Designing a nanobody against an archaeal SCP2 domain

The chemical problem at this site is to cover exposed, greasy helical side chains while accommodating the charges and backbone groups around them. The target is an SCP2 domain-containing protein from Archaea, and the binder is a nanobody. All structures and binding effects described here are computed, and none is measured.

Target sequence: MSEAKELIKKMCDLQNSNEEIQKEMAGWSGVVQYKLDGEEFYVEYKSDGTCEFKEGVHSSPTFTVVAPPDFWLAVLKGQEDPVSGFMMGKYRIEGNIMEAQRLAGVIKKFQGKFEL

Starting nanobody: QVQLQESGGGLVQAGGSLRLSCAASGTTVSRNLVGWYRQAPGKEREFVAAILANGITSYADSVKGRFTISRDNAKNTVYLQMNSLKPEDTAVYYCAVVDPGRGYVRGPTYWGQGTQVTVSS

Co-folded model of the target and the binder:
């Protein structure tokens, strides 16, 4: 299990245990699929602001992040900007690009604010 | 059918300012990821700034605090305000858009023709 996958799982656990984060995340539901160099897992986001981390490939994800695990870890830690990284071709998105902008916004809002 | 037309480049002294414009047709700037890139002679094209549909902005480290990306939805136009210009900012500046109609993307799909910015010392 890559450090990026471990951190995403920990972030989901934190979201489920923190009502302030749940309030900020509420109002959107969807499935973010990850493909990190052979690691496949997804996070289901619920409109109440909770989430579920799951192994494997979802049948109909909202969008998929396809990225090198070390690059994605740097994004999560605030060492890389997910918007500039995307614009420079450092990772790719499959599926609904408009919904993927929501993820980039969430990451940028929380980069460096939640040291895990 | 997407067309991007940059304007506002020119010659400016170091410390000066310029505002670049990117007028778009065939796409809606308020619903897309739009960015600016630049390419100096003999160098690779590099990212400068981007604005997301939701208004979130991102900048290259070399321009943070000096450049500002913005948009005017009514004019379907994206701007790059460039302040405190340095000779190192000399480049052709390109507007770029991510194609919203593709189900698989890695960076921008459509590019403008570019506008020259030259900063004299």
């Amino acid at each position: 299990m890559s450090e990026a996958k471990e951190l995403i799982k920990k972030m989901c656990d934190l979201q489920n245990s923190n009502e302030e984060i749940q309030k900020e995340m509420a109002g959107w539901s969807g499935v973010v699929q990850y493909k990190l160099d052979g690691e496949e897992f997804y996070v289901e986001y619920k409109s109440d602001g909770t989430c579920e981390f799951k192994e494997g490939v979802h049948s109909s994800p909202t969008f998929t992040v396809v990225a090198p695990p070390d690059f994605w870890l740097a994004v999560l830690k605030g060492q890389e900007d997910p918007v500039s990284g995307f614009m420079m071709g450092k990772y790719r998105i499959e599926g609904n690009i408009m919904e993927a902008q929501r993820l980039a916004g969430v990451i940028k809002k929380f980069q460096g604010k939640f040291e895990l | 059918q997407v067309q991007l037309q940059e304007s506002g480049g020119g010659l400016v002294q170091a410390g000066g300012s310029l505002r670049l414009s990117c007028a778009a047709s065939g796409t809606t700037v308020s619903r897309n990821l739009v960015g600016w890139y630049r390419q100096a002679p003999g160098k690779e094209r590099e990212f400068v700034a981007a604005i997301l549909a939701n208004g979130i902005t991102s900048y290259a480290d070399s321009v943070k605090g000096r450049f500002t990306i913005s948009r005017d939805n009514a004019k379907n136009t994206v701007y790059l305000q460039m302040n405190s210009l340095k000779p190192e900012d000399t480049a052709v500046y390109y507007c770029a858009v991510v194609d919203p109609g593709r189900g698989y993307v890695r960076g921008p799909t459509y590019w403008g023709q570019g506008t020259q910015v030259t900063v004299s010392s």

Numbering runs sequentially along each chain, without an antibody scheme, and residues belong to the binder unless marked as the target's. At the start, Leu33, Tyr37, Phe47, Ala50, Val98 and Pro108 surround target Met87. Of the binder's loops, CDR2 lies against target Val83, Gln101 and Lys108, while CDR3 follows the target strand from Arg92 to Glu94. Each trial alters the working design, the best so far, and is compared with it.

1. Problem: With alanine 53 to serine, glycine 103 to proline and valine 105 to alanine, is the variant a poorer binder than the working design? Solution: No, it is predicted to be about equivalent, and the starting design stays. Ser53 adds a hydrogen bond to target Gln101. In CDR3, Pro103 and Ala105 keep their backbone bonds to target Gly95 and Ile93, and Gly107 gains one to target Phe86. The extra bonds bring no evident net benefit.

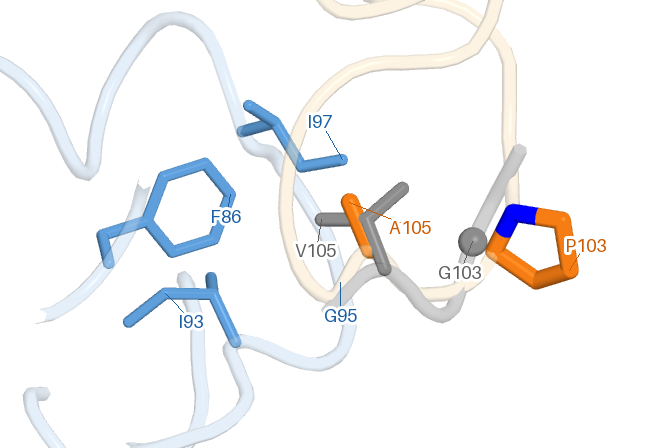
Valine 105 to alanine and glycine 103 to proline near target Phe86, Ile93, Gly95 and Ile97, with old side chains gray, new ones orange and target residues blue. Here and below, any dashes link polar atoms that lie close in one sampled model; a bond that most other predictions lack is treated as absent in the text.

2. Problem: Classify the effect of serine 58 to isoleucine, tyrosine 104 to phenylalanine and proline 108 to serine on binding as increased, decreased or unchanged. Solution: Greatly decreased, by prediction, with no reliable bound arrangement. Isoleucine cannot make Ser58's hydrogen bond to target Asp81, and serine offers target Met87 less nonpolar surface than Pro108 does. Either loss could contribute.

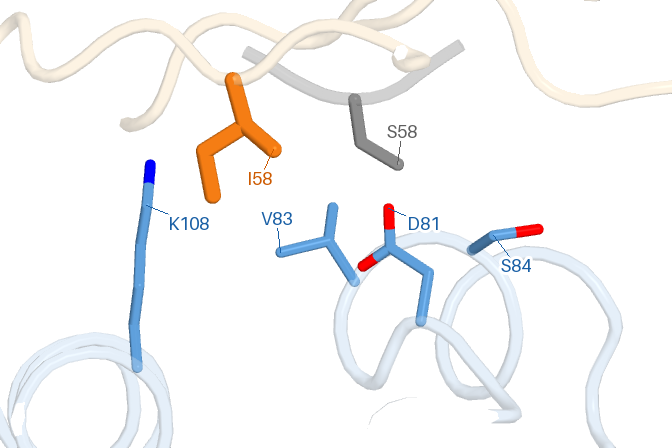
Serine 58 to isoleucine near target Asp81, Val83 and Ser84.

3. Problem: Does a variant with asparagine 54 to glutamine, serine 58 to tyrosine and valine 105 to asparagine bind less or more avidly? Solution: Less avidly, in the model. Position 54 remains peripheral. Tyr58 hydrogen-bonds to target Gln101 instead of Asp81, and Ala53 loses its backbone bond to that glutamine. Asn105 gives up valine's packing on target Phe86 and Ile97 and its backbone bond to target Ile93, suggesting that a polar amide suits this greasy spot badly.

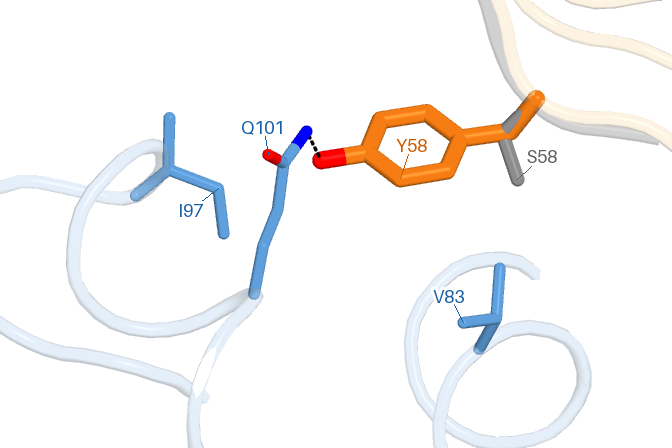
Serine 58 to tyrosine near target Val83, Ile97 and Gln101, with the old binder laid onto the new pose.

4. Problem: Predict the consequence of arginine 31 to methionine, alanine 53 to isoleucine and isoleucine 56 to glycine for target engagement. Solution: Probably weaker engagement. Position 31 in CDR1 loses only a glancing contact. Ile53 packs against target Met98 but lacks alanine's backbone bond to target Gln101, and Gly56 has no side chain to rest on target Lys108. These CDR2 losses may outweigh the new packing.

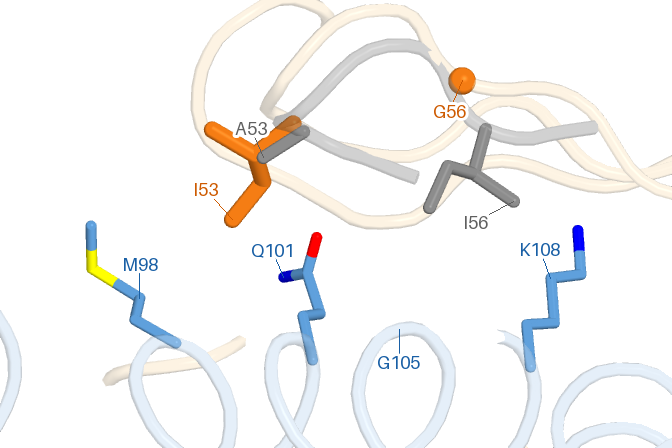
Alanine 53 to isoleucine and isoleucine 56 to glycine near target Met98, Gln101 and Lys108.

5. Problem: Do leucine 33 to isoleucine, glycine 103 to proline and tyrosine 104 to phenylalanine make a poorer binder? Solution: No, a better one is predicted, and it becomes the working design. Ile33 in CDR1 stays on target Met87 and trades target Phe86 for Gln101. Phe104 packs on target Arg92 and Glu94 as tyrosine does, so the hydroxyl seems dispensable. Pro103 keeps the backbone bond to target Gly95 and may stiffen the loop, although it also appears in the level result of trial 1. No single change can be credited.

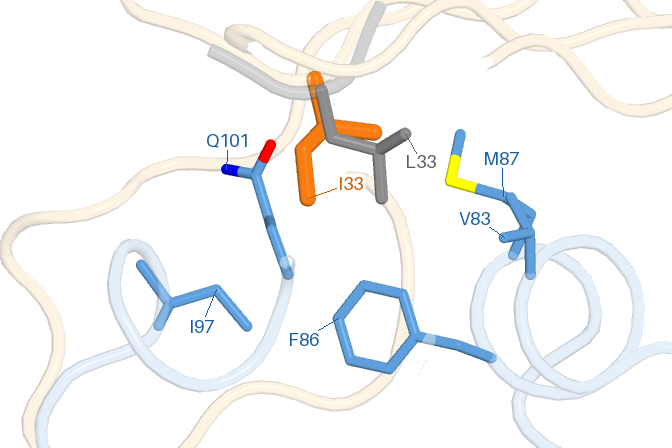
Leucine 33 to isoleucine near target Phe86, Met87 and Gln101.

6. Problem: Classify the effect on binding of arginine 31 to glutamine, isoleucine 33 to glutamate, leucine 52 to asparagine and serine 58 to arginine. Solution: Predicted binding is sharply decreased, and the complex cannot be modelled with confidence. Ile33 and Leu52 cover target Met87 and Val83, respectively, and burying charged or polar groups there is probably costly. Arginine might seem a natural partner for target Asp81, but it is far longer than the serine it replaces.

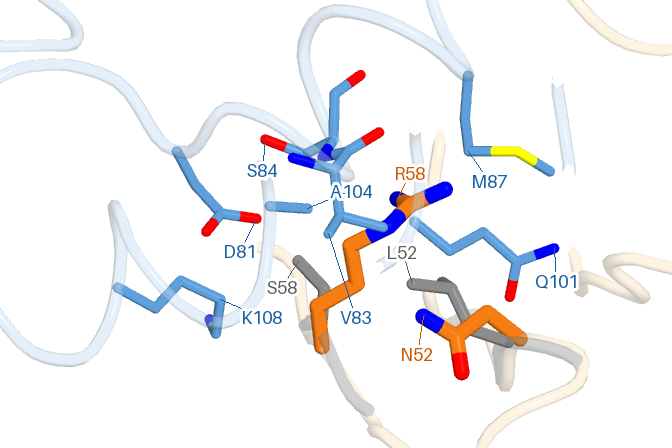
Serine 58 to arginine and leucine 52 to asparagine near target Asp81, Val83 and Gln101, with the variant laid onto the earlier pose.

7. Problem: With alanine 50 to phenylalanine, valine 98 to asparagine and arginine 106 to histidine, is binding less or more avid? Solution: Far less avid, by prediction, with no dependable pose. Ala50 and Val98 both touch target Met87, so a large ring could crowd it while an amide makes its surroundings more polar. Histidine may also be too short to reproduce Arg106's hydrogen bond to the backbone of target Gly89.

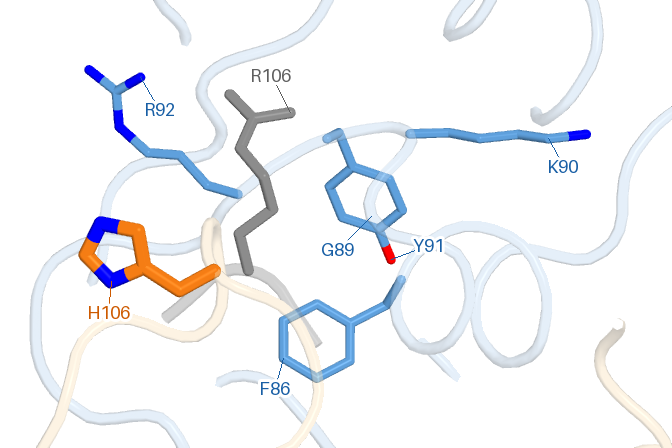
Arginine 106 to histidine near target Gly89, Tyr91 and Arg92, with the variant laid onto the earlier pose.

8. Problem: Predict the consequence of asparagine 54 to glycine, valine 105 to alanine and proline 108 to glutamate. Solution: Probably much weaker engagement. Glu108 abandons proline's packing on target Met87, and neighbouring CDR3 contacts loosen: position 105 loses target Phe86 and Ile93, Phe104 loses target Arg92, and Arg106 loses target Gly89. Ala105 keeps its contacts in trial 1 and position 54 hardly touches the target, so the new charge is the likeliest cause.

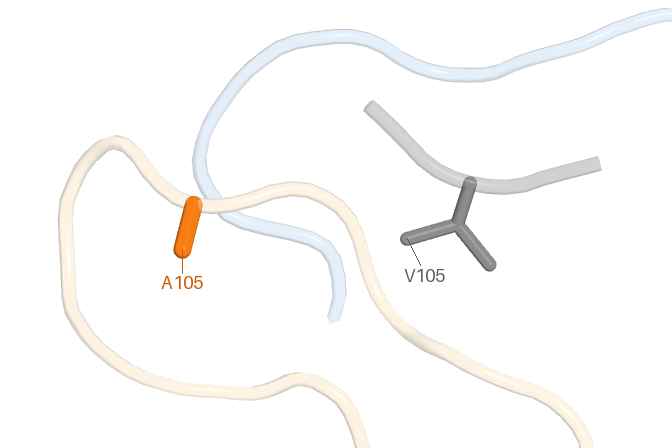
Valine 105 to alanine, with the old binder laid onto the new pose and no target residue close enough to draw.

9. Problem: Is the variant with glycine 35 to aspartate, serine 58 to aspartate and arginine 106 to lysine a poorer binder? Solution: Yes, a far poorer one is predicted, and its placement is uncertain. Asp35 would bring charge close to target Met87, and Asp58 would face another acid, target Asp81. Lysine keeps arginine's charge but lacks its flat, hydrogen-bonding end group. The three effects cannot be separated.

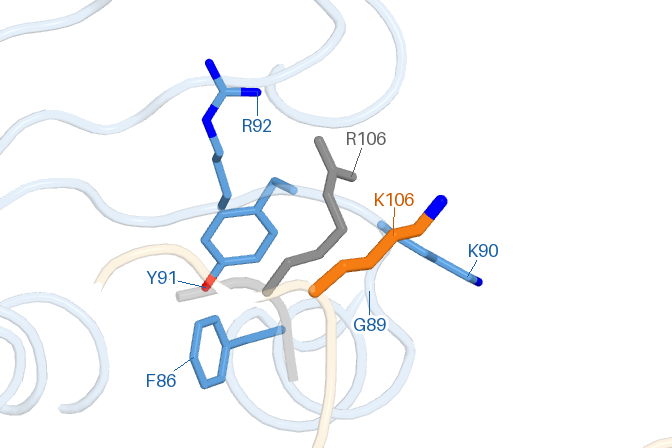
Arginine 106 to lysine near target Gly89, Tyr91 and Arg92, with the variant laid onto the earlier pose.

10. Problem: Classify the effect on binding of asparagine 54 to arginine, phenylalanine 104 to leucine and valine 105 to proline. Solution: Decreased, in the model. Arg54 gains contact with target Gln101 but sits near the like charge of target Arg102. Leu104 preserves the ring's packing partners. Pro105 still touches target Phe86, but proline has no backbone NH, and the bond to target Ile93 disappears, as does Pro103's to target Gly95. Poorer backbone pairing is a plausible explanation.

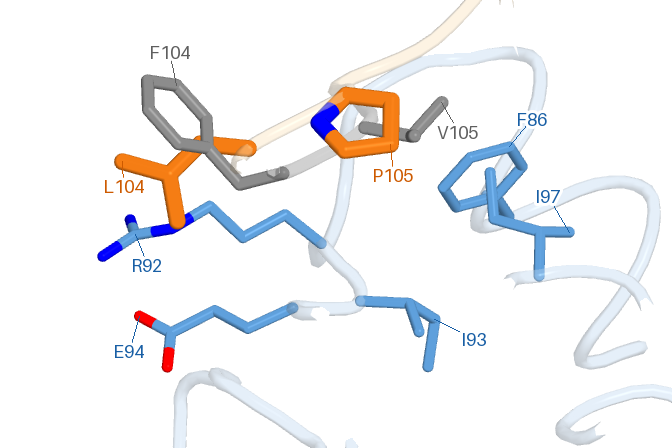
Valine 105 to proline and phenylalanine 104 to leucine near target Phe86, Arg92, Ile93 and Glu94.

11. Problem: Do isoleucine 33 to lysine, isoleucine 56 to proline and glycine 107 to arginine give less or more avid binding? Solution: Much less avid binding is expected, and no convincing complex emerges. Like glutamate earlier, lysine at 33 would put a charge against target Met87. Arg107 adds bulk and charge where glycine skims target Phe86 and Met87, while Pro56 may distort CDR2 beside target Lys108.

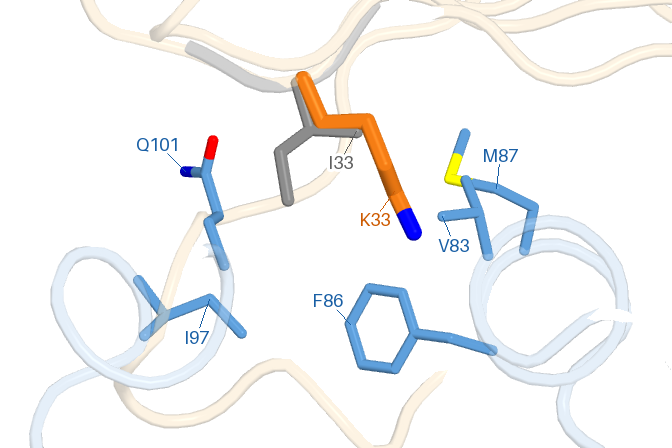
Isoleucine 33 to lysine near target Phe86, Met87 and Gln101, with the variant laid onto the earlier pose.

12. Problem: Predict the consequence of proline 100 to threonine, phenylalanine 104 to arginine and valine 105 to alanine. Solution: Probably much stronger engagement, and this becomes the working design. Thr100 keeps proline's contact with target Met98 and adds target Ile97, while Ala53 also reaches that methionine. Arg104 no longer packs on target Arg92 but stays against target Glu94, whose opposite charge may favor it. Ala105 retains its packing on target Phe86 and backbone bond to target Ile93. The gain belongs to the three changes together.

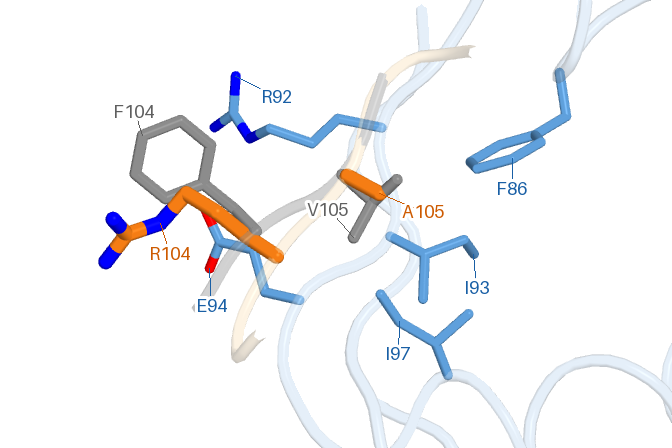
Valine 105 to alanine and phenylalanine 104 to arginine near target Phe86, Ile93 and Glu94.

13. Problem: Do alanine 53 to serine, isoleucine 56 to leucine and glycine 101 to serine make a poorer binder? Solution: No, a roughly equivalent one is predicted, so the working design stands. Ser53 again adds a hydrogen bond to target Gln101. Leu56 settles on target Ala104 and Lys108, where isoleucine now only brushes the helix, and Ser101 makes no lasting contact. Added contacts need not improve the prediction.

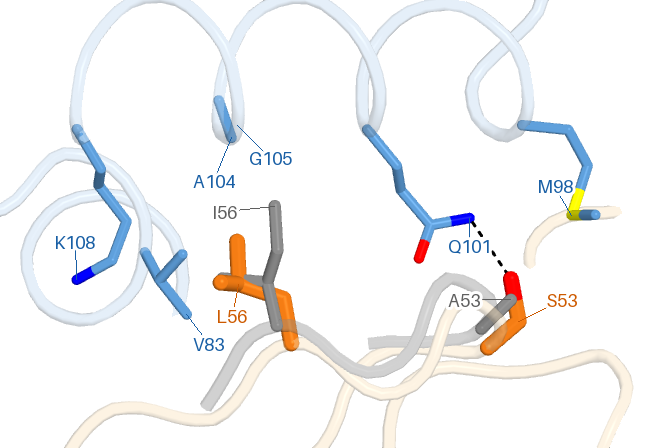
Isoleucine 56 to leucine and alanine 53 to serine near target Gln101, Ala104 and Lys108.

14. Problem: Classify the effect on binding of isoleucine 56 to leucine, threonine 57 to isoleucine, glycine 101 to serine and threonine 109 to histidine. Solution: Increased, by prediction, and all four are carried forward. Leu56 again packs on target Ala104 and Lys108, Ile57 grazes that lysine, and framework Tyr37 gains target Met88. Ser101 and His109 have no steady partners. Since Leu56 and Ser101 also appear in trial 13, the contacts do not clearly explain the improvement.

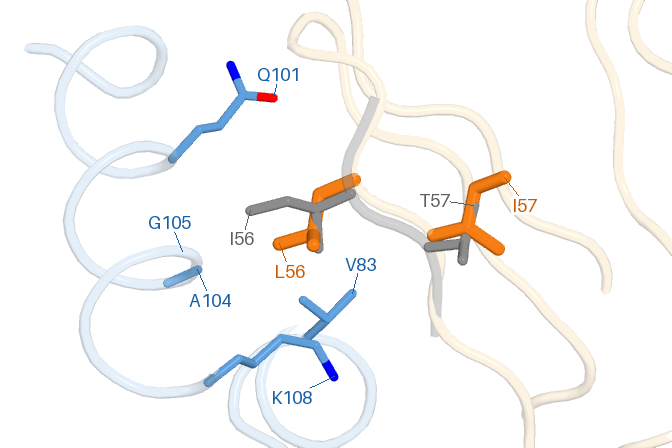
Isoleucine 56 to leucine and threonine 57 to isoleucine near target Ala104 and Lys108.

15. Problem: With arginine 31 to tyrosine, leucine 52 to tyrosine, arginine 102 to histidine and arginine 104 to proline, does the variant bind less or more avidly? Solution: Far less avidly, in the model. Both tyrosines keep their predecessors' partners, and position 102 loses only faint contacts. Pro104, however, leaves target Glu94, while Pro103 loses its bond to target Gly95 and Arg106 its packing on target Tyr91. Consecutive prolines may bend CDR3 away from the strand.

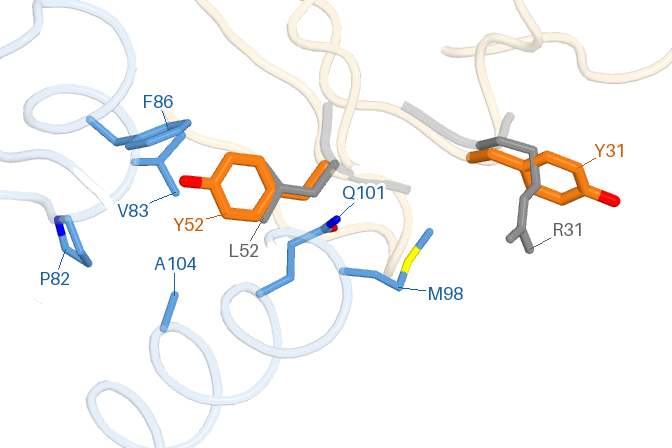
Leucine 52 to tyrosine and arginine 31 to tyrosine near target Val83, Met98 and Gln101.

16. Problem: Predict the consequence of isoleucine 33 to phenylalanine, threonine 100 to leucine, proline 103 to glycine and alanine 105 to valine. Solution: Probably much weaker engagement. Phe33 adds target Phe86 and Ile97 to its partners, and Val105 adds that isoleucine too. Leu100 loses target Met98, and Gly107 loses its backbone bond to target Phe86. Gly103 still bonds to target Gly95. Crowding or a looser loop might be responsible, but the contacts hardly explain so large a drop.

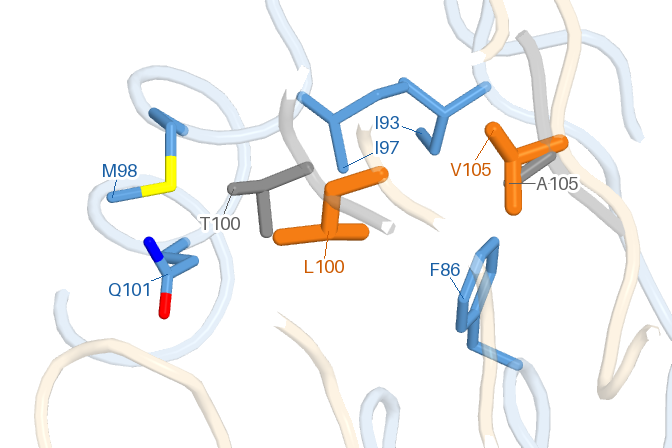
Alanine 105 to valine and threonine 100 to leucine near target Phe86, Ile97 and Met98.

17. Problem: Is the variant with serine 58 to glycine, aspartate 99 to glycine and glycine 107 to proline a poorer binder? Solution: Yes, it is predicted to be poorer. Gly58 gives up the hydrogen bond to target Asp81 and the packing on target Val83. Pro107 touches target Phe86 but, lacking an NH, no longer bonds to its backbone. Position 99 has little contact to lose, though Thr100 slips off target Ile97 and Pro103 loses its bond to target Gly95.

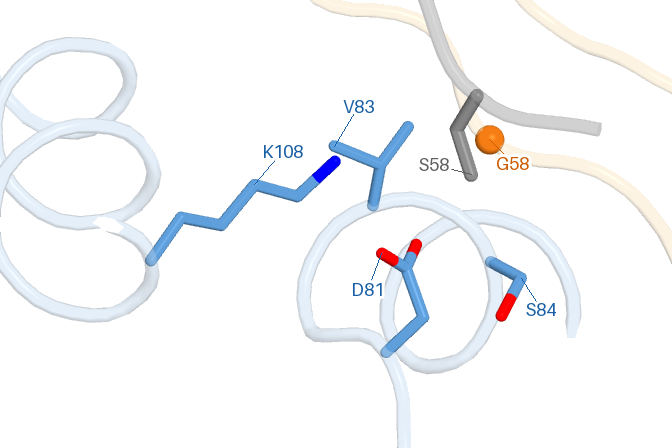
Serine 58 to glycine near target Asp81, Val83 and Ser84.

18. Problem: Classify the effect on binding of leucine 52 to serine, isoleucine 57 to phenylalanine, arginine 106 to glycine and glycine 107 to asparagine. Solution: Greatly decreased, by prediction. Ser52 leaves target Val83, and Phe57 remains marginal. Gly106 loses arginine's hydrogen bond to target Gly89 and its packing on target Gly89, Tyr91 and Arg92, while Asn107 loses the backbone bond to target Phe86. Removing the like charge beside target Arg92 apparently cannot compensate.

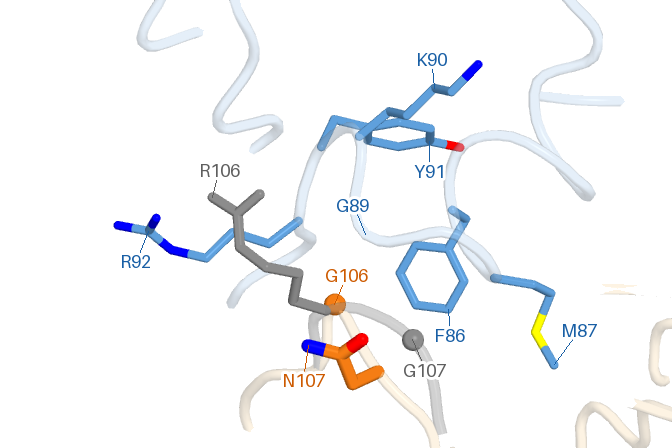
Arginine 106 to glycine and glycine 107 to asparagine near target Phe86, Gly89, Tyr91 and Arg92.

The best design overall comes from trial 14 and includes the changes retained from trials 5 and 12. It is predicted to bind far better than the start, with a confidently modelled interface.

Final nanobody: QVQLQESGGGLVQAGGSLRLSCAASGTTVSRNIVGWYRQAPGKEREFVAAILANGLISYADSVKGRFTISRDNAKNTVYLQMNSLKPEDTAVYYCAVVDTSRPRARGPHYWGQGTQVTVSS

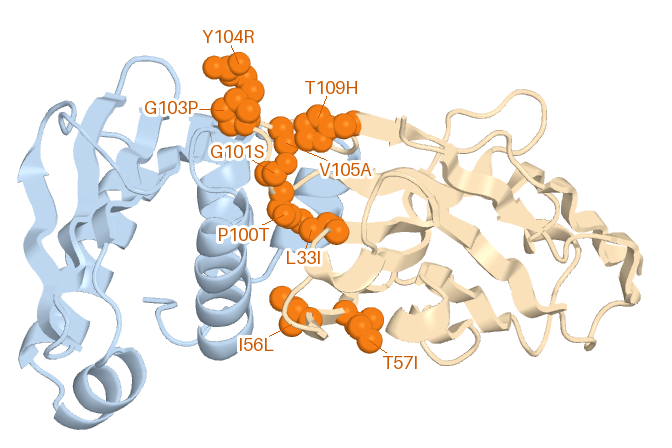
The final complex, with the target pale blue, the binder pale orange and side chains that differ from the start as orange spheres.

What does this target want? Because every trial combines changes, preferences at single positions are inferences. The predictions favor an uncharged, closely fitting pocket around target Phe86, Met87 and Met88, built from Ile33, Ala50, Val98 and the untested framework residues Tyr37 and Phe47. In CDR2, they favor leucine at 52 over target Val83, a small residue at 53 beside target Gln101, an aliphatic side chain at 56 against target Lys108, and serine at 58 for target Asp81.

In CDR3, they favor backbone bonds from Pro103, Ala105 and Gly107 to target Gly95, Ile93 and Phe86, respectively. Thr100 covers target Ile97 and Met98, Arg104 meets target Glu94, and Arg106 reaches the backbone of target Gly89. The predictions argue against charge or extra bulk around target Met87, proline at 104, 105 or 107, and replacing Leu52, Ser58 or Arg106.